Tuning a nanobody against an Enterococcus EIIB domain

The target is a PTS EIIB type-2 domain-containing protein from Enterococcus, and the sequence used may represent just one domain of it.

Target sequence: MGFFQKKKNDASIQADAKPKTSNGKKYLIAVACRAGMGSSTLLHIKVKSVIEENGYPIETIHGNLDVLIGFTGDAFMSMADIAAEPDFQNKPYEVIGIQNIMSKEEIQGKLETFLETMQTK

Starting nanobody (VHH): EVQLAESGGGLVEPGGSLRLSCAASGRISDLKKVGWGRQAPGKQRELVATIFKSGVLWYVDSVKGRFTISRDNAKNTVYLQMNSLKPEDTAVYYCNAGGRLDDGSRIDSWGQGTQVTVSS

Computed backbone of the complex, before any changes:
């Protein structure tokens, strides 16, 4: 029986990520704002749209600022005023502020700057 | 729709080099991204290197500093220069082009693949 490699359904539940594999190399960005702000949901929808449209290797999680507790991902993204607060400086992840959450052009530019930053680390 | 054809795979010893080529049937300069993925036996296909329309380059960590992606828009061709090859690089390498166009349509095209085997 001939199988496509991609369609080969051997049904094996194998160990997924090995330490040397590239399978888990999508970057992770937390898109978050303060609780009760509807703008974080709109920002997240726009960010996901830009990621999909351009094929960036980025996954997102979305929530209020509590998602940053214990966060081990690559970046935190929010509106610019929140991103500029002292509590979010000097973090082990990148901090990305968006001035106009309706601007896909700004979001795309900021995401591409993030990708370039991660390539030089 | 863009049709993609890879070439340049082969058998090489560890530390060796190969250059992959991908010929495209459509204008690759109009696409949001072009690049390469690979699939090793028993693993999911993974992206390896990408050129975005803006010119930004992206590489998966395991190939940084060893692989170089480039394109020639006049020839509608994408290249992957692979240096310092390791056995872990053994995979079928696929050319990829895609992204969402302004009219909302999506392109996500993959070639048939070219085998790269790194073995002593």
């Amino acid at each position: 029986m001939g199988f496509f490699q991609k369609k080969k359904n051997d049904a094996s539940i194998q160990a997924d990520a090995k330490p040397k594999t590239s399978n888990g190399k999508k970057y992770l960005i937390a898109v978050a704002c303060r609780a009760g702000m509807g703008s974080s949901t709109l920002l997240h929808i726009k960010v996901k749209s830009v990621i999909e449209e351009n094929g960036y290797p980025i996954e997102t999680i979305h929530g209020n600022l509590d998602v940053l507790i214990g966060f081990t991902g690559d970046a935190f993204m929010s509106m610019a005023d929140i991103a500029a607060e002292p509590d979010f400086q000097n973090k082990p992840y990148e901090v990305i502020g968006i001035q106009n959450i309706m601007s896909k052009e700004e979001i795309q530019g900021k995401l591409e700057t993030f990708l370039e930053t991660m390539q030089t680390k | 729709e863009v049709q993609l054809a890879e070439s340049g795979g082969g058998l090489v010893e560890p530390g060796g080099s190969l250059r992959l080529s991908c010929a495209a049937s459509g204008r690759i300069s109009d696409l949001k991204k072009v690049g390469w993925g690979r699939q090793a036996p028993g693993k999911q296909r993974e992206l390896v290197a990408t050129i975005f329309k803006s010119g930004v380059l992206w590489y998966v960590d395991s190939v940084k500093g060893r692989f170089t992606i480039s394109r020639d828009n006049a020839k509608n061709t994408v290249y992957l220069q692979m240096n310092s090859l390791k056995p872990e690089d053994t995979a079928v390498y696929y050319c990829n082009a895609g992204g969402r166009l302004d009219d909302g349509s999506r392109i996500d095209s993959w070639g048939q693949g070219t085998q790269v085997t790194v073995s002593s």

The site takes in a helix end at target E52, E53 and N54, the following loop of G55, Y56 and P57, the strand residue Y27, and a helical stretch from E112 to Q119. Numbering is sequential along each chain, not by an antibody scheme. All structures and effects on binding described here were computed, and none was measured.

The first candidate combined F52E/R106L. The binder's F52, in CDR2, lay against target Y56 and L115, while R106 in CDR3 formed a salt bridge with target E52. The pair was predicted to be severely damaging, and no reliable pose emerged. Placing a carboxylate on a hydrophobic patch and removing a charge pair could each be costly, but their effects could not be separated.

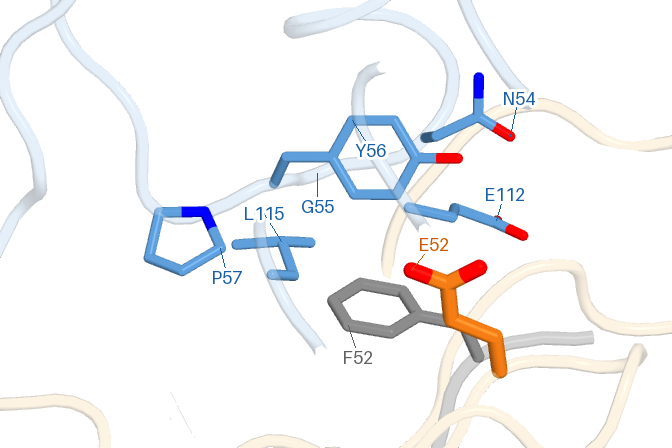
F52E on the earlier pose near target Y56 and L115, with the old side chain gray, the new one orange and target residues blue. Only one of the repeated predictions is pictured each time, with dashes for its possible hydrogen bonds; the text counts only contacts that most of the models share.

Next came L57G, at a CDR2 residue that only grazed target Q119. It ranked lower than the starting design. Glycine still grazed Q119, but the pose shifted: binder V56 left target E112, and binder Q44 and R45 reached target S22 and T21. Glycine may have loosened the backbone that presents the neighboring contact residues.

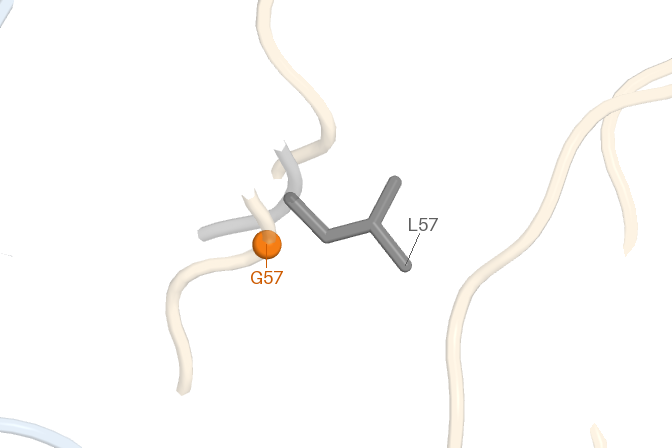
L57G, with no target residue near enough to be drawn.

V56N replaced a CDR2 valine resting against target E112 and E116. This swap was predicted to destabilize the complex greatly and left the docking uncertain. Glutamates have nonpolar stems, which a compact, branched valine probably covers better than an amide does.

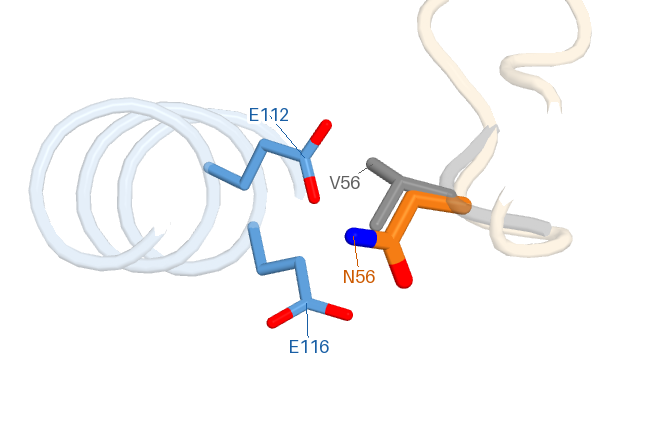
V56N on the earlier pose, beside target E112 and E116.

K33Q/F52V changed the CDR1 lysine lying on target G55 and the phenylalanine on target Y56 and L115. The candidate ranked far worse, with no dependable pose. Valine may be too short to replace the ring, though the glutamine could also have contributed.

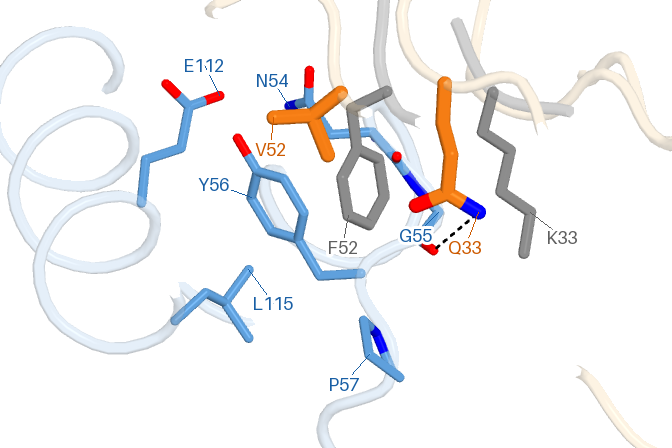
K33Q/F52V near target G55, Y56 and L115.

R100N altered a CDR3 arginine that made a salt bridge with target E52, leaned on E53 and hydrogen-bonded to it backbone to backbone. The prediction was deleterious. Asparagine kept the E53 contacts, but the bridge to target E52 disappeared, as did the one from binder R106. This acidic helix end seemed to prefer a positive partner.

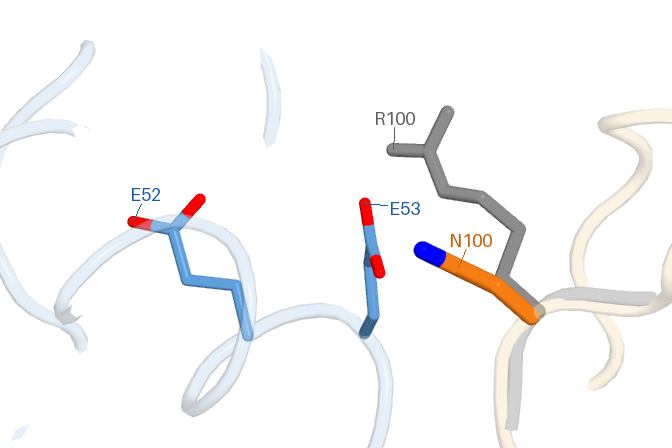
R100N beside target E52 and E53, with the old binder laid onto the new pose.

K33N exchanged only the lysine on target G55. It was predicted to stabilize the complex and became the best design so far. The asparagine hydrogen-bonded to the backbone of target N54, and a short amide plausibly suited that spot better than a long, flexible lysine.

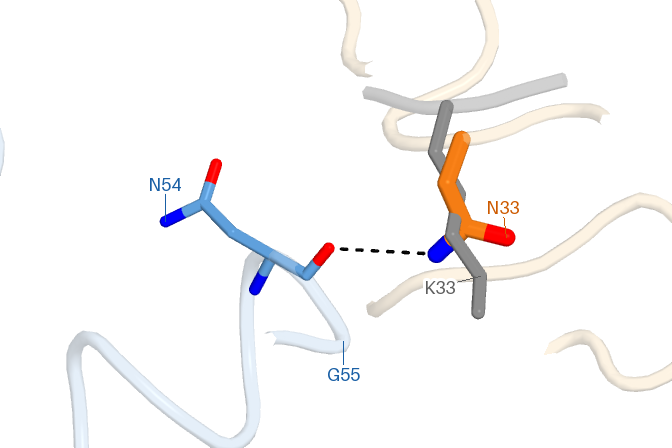
K33N next to target N54 and G55.

On that background, F52M replaced the ring touching target Y56 and L115. It ranked much lower, and the binder could not be placed with confidence. Since methionine is also hydrophobic, the ring's flat, rigid shape probably mattered too.

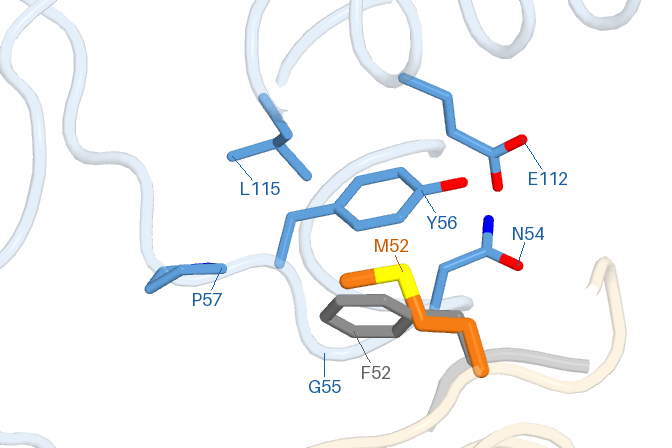
F52M on the earlier pose, among target G55, Y56, P57 and L115.

K32R/R100G changed a CDR1 lysine lying against target N54 and the arginine engaging target E52 and E53. Together they were predicted to be damaging. R32 hydrogen-bonded to N54, but G100 held no steady contact. The pose slid, bringing binder Q44 and R45 to target T21 and S22 and breaking the hydrogen bonds from binder W58 to target Y27 and binder K64 to target M118. Losing the CDR3 anchor is a likely cause, although neither swap was tested alone.

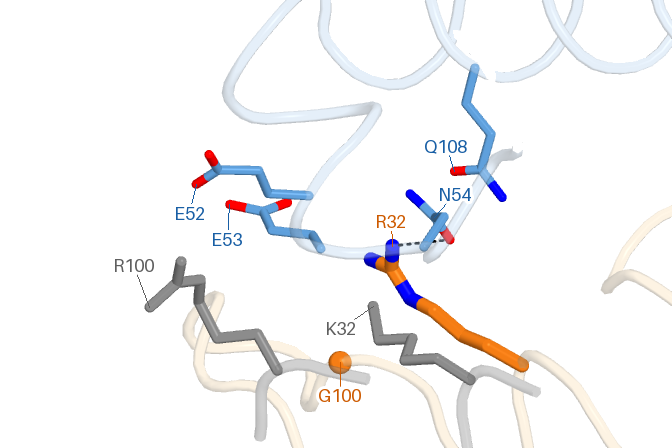
K32R/R100G near target E52, E53 and N54.

R100K changed that same arginine, with its bridge to target E52 and backbone bond to E53. The swap was predicted to be advantageous and was carried forward with N33. Lysine kept the backbone bond and packing, and its salt bridge went to E53 instead. Binder K64 lost its bond to target M118. The charge survived here, unlike with asparagine or glycine, and perhaps sat better against E53.

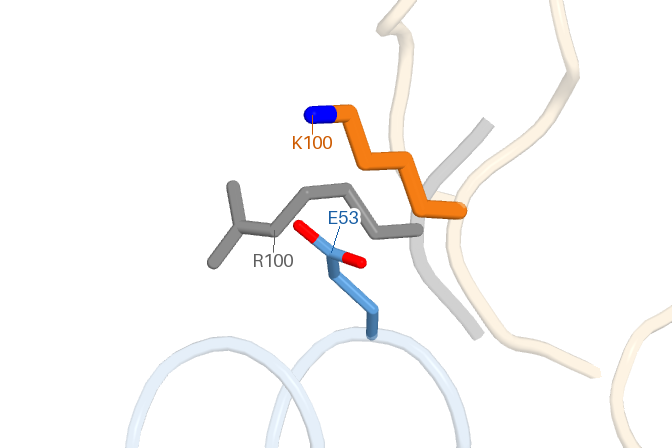
R100K beside target E53, with the old binder laid onto the new pose.

Y59P replaced a CDR2 tyrosine whose backbone hydrogen-bonded to target Q119. A strongly deleterious effect was predicted, with no trustworthy pose. Proline lacks an amide hydrogen and restricts the backbone, so it could have disrupted that bond or the local fold. The tyrosine ring was lost as well.

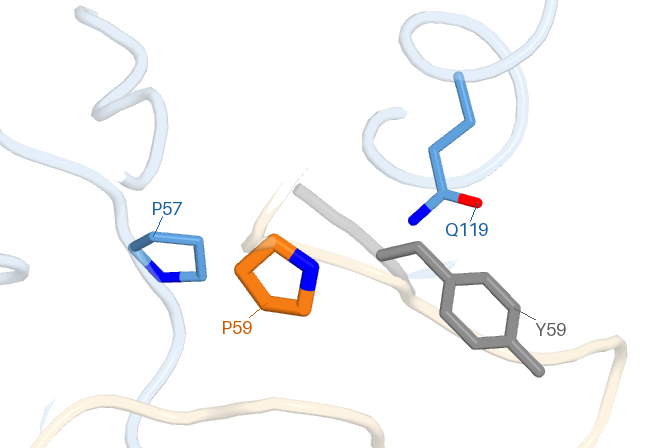
Y59P near target P57 and Q119.

G99H added a side chain to a CDR3 glycine that just brushed target E53. It was predicted to be neutral and was not kept. Histidine found no lasting partner. Binder R106 gained a bond to the backbone of target E53, while binder K100 lost its own and binder K32 and N33 left target N54. The contacts do not readily explain the unchanged ranking.

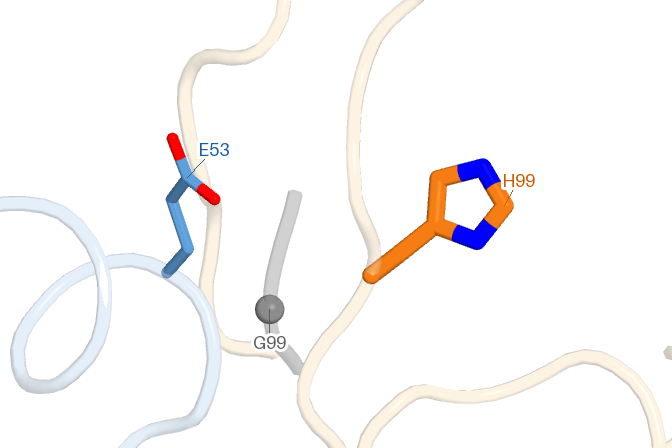
G99H beside target E53.

N33F/W58F replaced the asparagine bonded to the target N54 backbone and a CDR2 tryptophan that lay across target K26, Y27, P57 and Q119 and hydrogen-bonded to Y27. The candidate ranked higher, making it the best design so far. F33 settled on target G55, and F58 touched only Y27 and P57. Binder L47 and F52 also reached P57, and binder K64 regained its bond to the target M118 backbone. A smaller ring at 58 may have let the surfaces close, while glycine offered F33 a flat resting place, but the credit belongs to the pair.

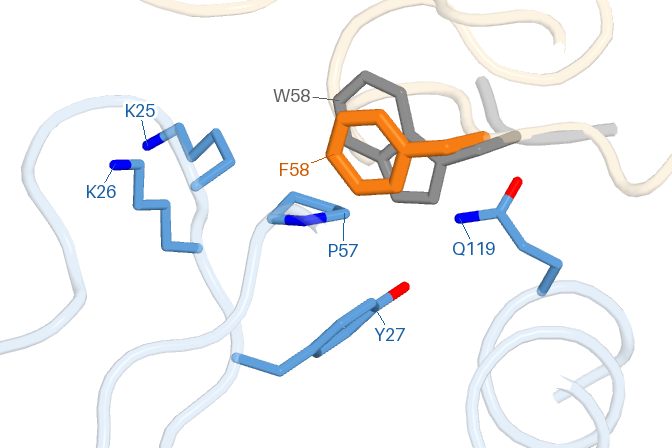
W58F near target K26, Y27, P57 and Q119.

F33A/F52W then changed the ring on target G55 and the one now spanning target G55, Y56 and P57. This was predicted to destabilize the complex substantially. Alanine scarcely reached target N54, while tryptophan bonded to its backbone and lay on Y56, P57 and L115. The pose moved, and the binder lost L47's packing, K64's bond and R106's salt bridge with target E52, despite new backbone bonds from R45 and R106. Either the gap at 33 or the bulk at 52 could have been responsible.

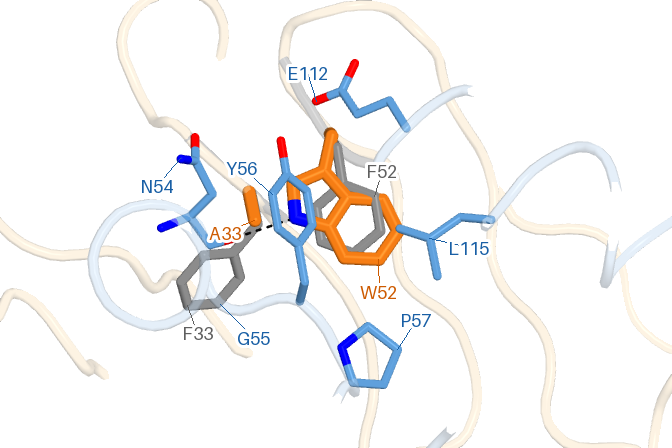
F33A/F52W around target N54, G55, Y56, P57 and L115, with the old binder laid onto the new pose.

V56R/Y59I replaced the valine on target E112 and E116 and the tyrosine bonded through its backbone to target Q119. It ranked far worse, even though arginine formed salt bridges with both glutamates and isoleucine kept the backbone bond. The pose shifted, separating binder L47 from target P57 and moving binder K64's bond from target M118 to Q119. Arginine may have been too bulky, or the tyrosine ring may have mattered, as it might have with proline.

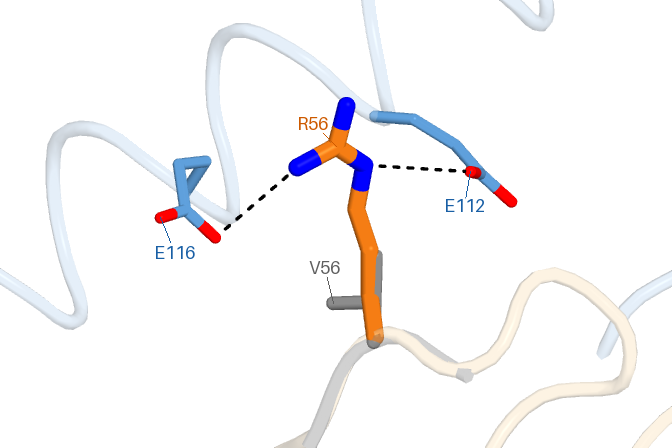
V56R beside target E112 and E116, with the old binder laid onto the new pose.

F52H exchanged the ring covering target G55, Y56 and P57, and was predicted to be deleterious. Histidine bonded to the target N54 backbone but packed only on Y56. Binder K64 lost its bond to target M118, and binder K100 came near the like charge of target K104. A smaller, polar ring apparently covered this loop less well.

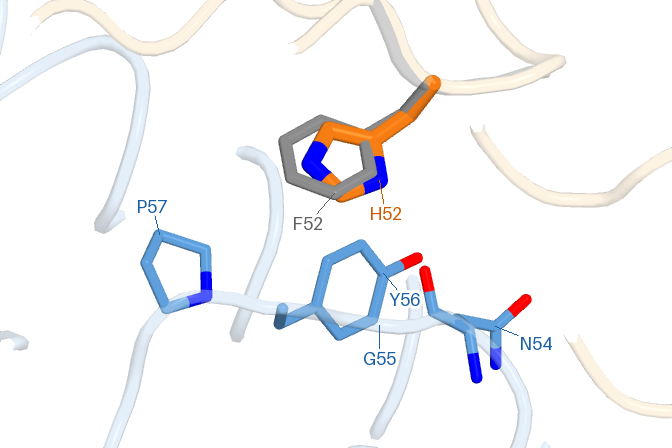
F52H among target N54, G55, Y56 and P57, with the old binder laid onto the new pose.

The best design overall carried K33F/W58F/R100K relative to the start. It ranked far higher than the starting nanobody, and its predicted interface was confident.

Final nanobody: EVQLAESGGGLVEPGGSLRLSCAASGRISDLKFVGWGRQAPGKQRELVATIFKSGVLFYVDSVKGRFTISRDNAKNTVYLQMNSLKPEDTAVYYCNAGGKLDDGSRIDSWGQGTQVTVSS

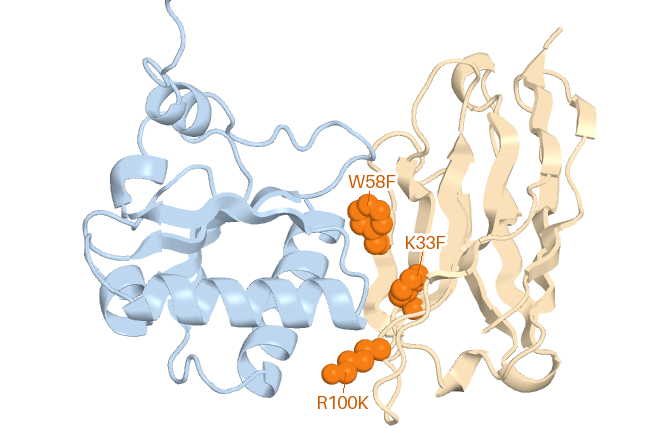
The whole final complex, with the target pale blue, the binder pale orange and side chains that differ from the start as orange spheres.

The predictions favor a hydrophobic center over the target's G55, Y56, P57 and Y27, supplied by binder F33, F52 and F58 with L47 alongside. Position 52 looked particularly selective, since every candidate without phenylalanine there ranked lower. The target's acidic E52 and E53 appear to want positive partners, with lysine preferred at binder 100 and arginine retained at 106. Along the other helix, the favored arrangement has binder S54 hydrogen-bonding to target E112, a compact V56 against E112 and E116, the Y59 backbone bonding to Q119, and K64 reaching the M118 backbone.

The predictions argue against glycine at binder 57, asparagine at 56, proline at 59 and loss of the charge at 100. They also caution against trusting added salt bridges or hydrogen bonds when the central packing is disturbed.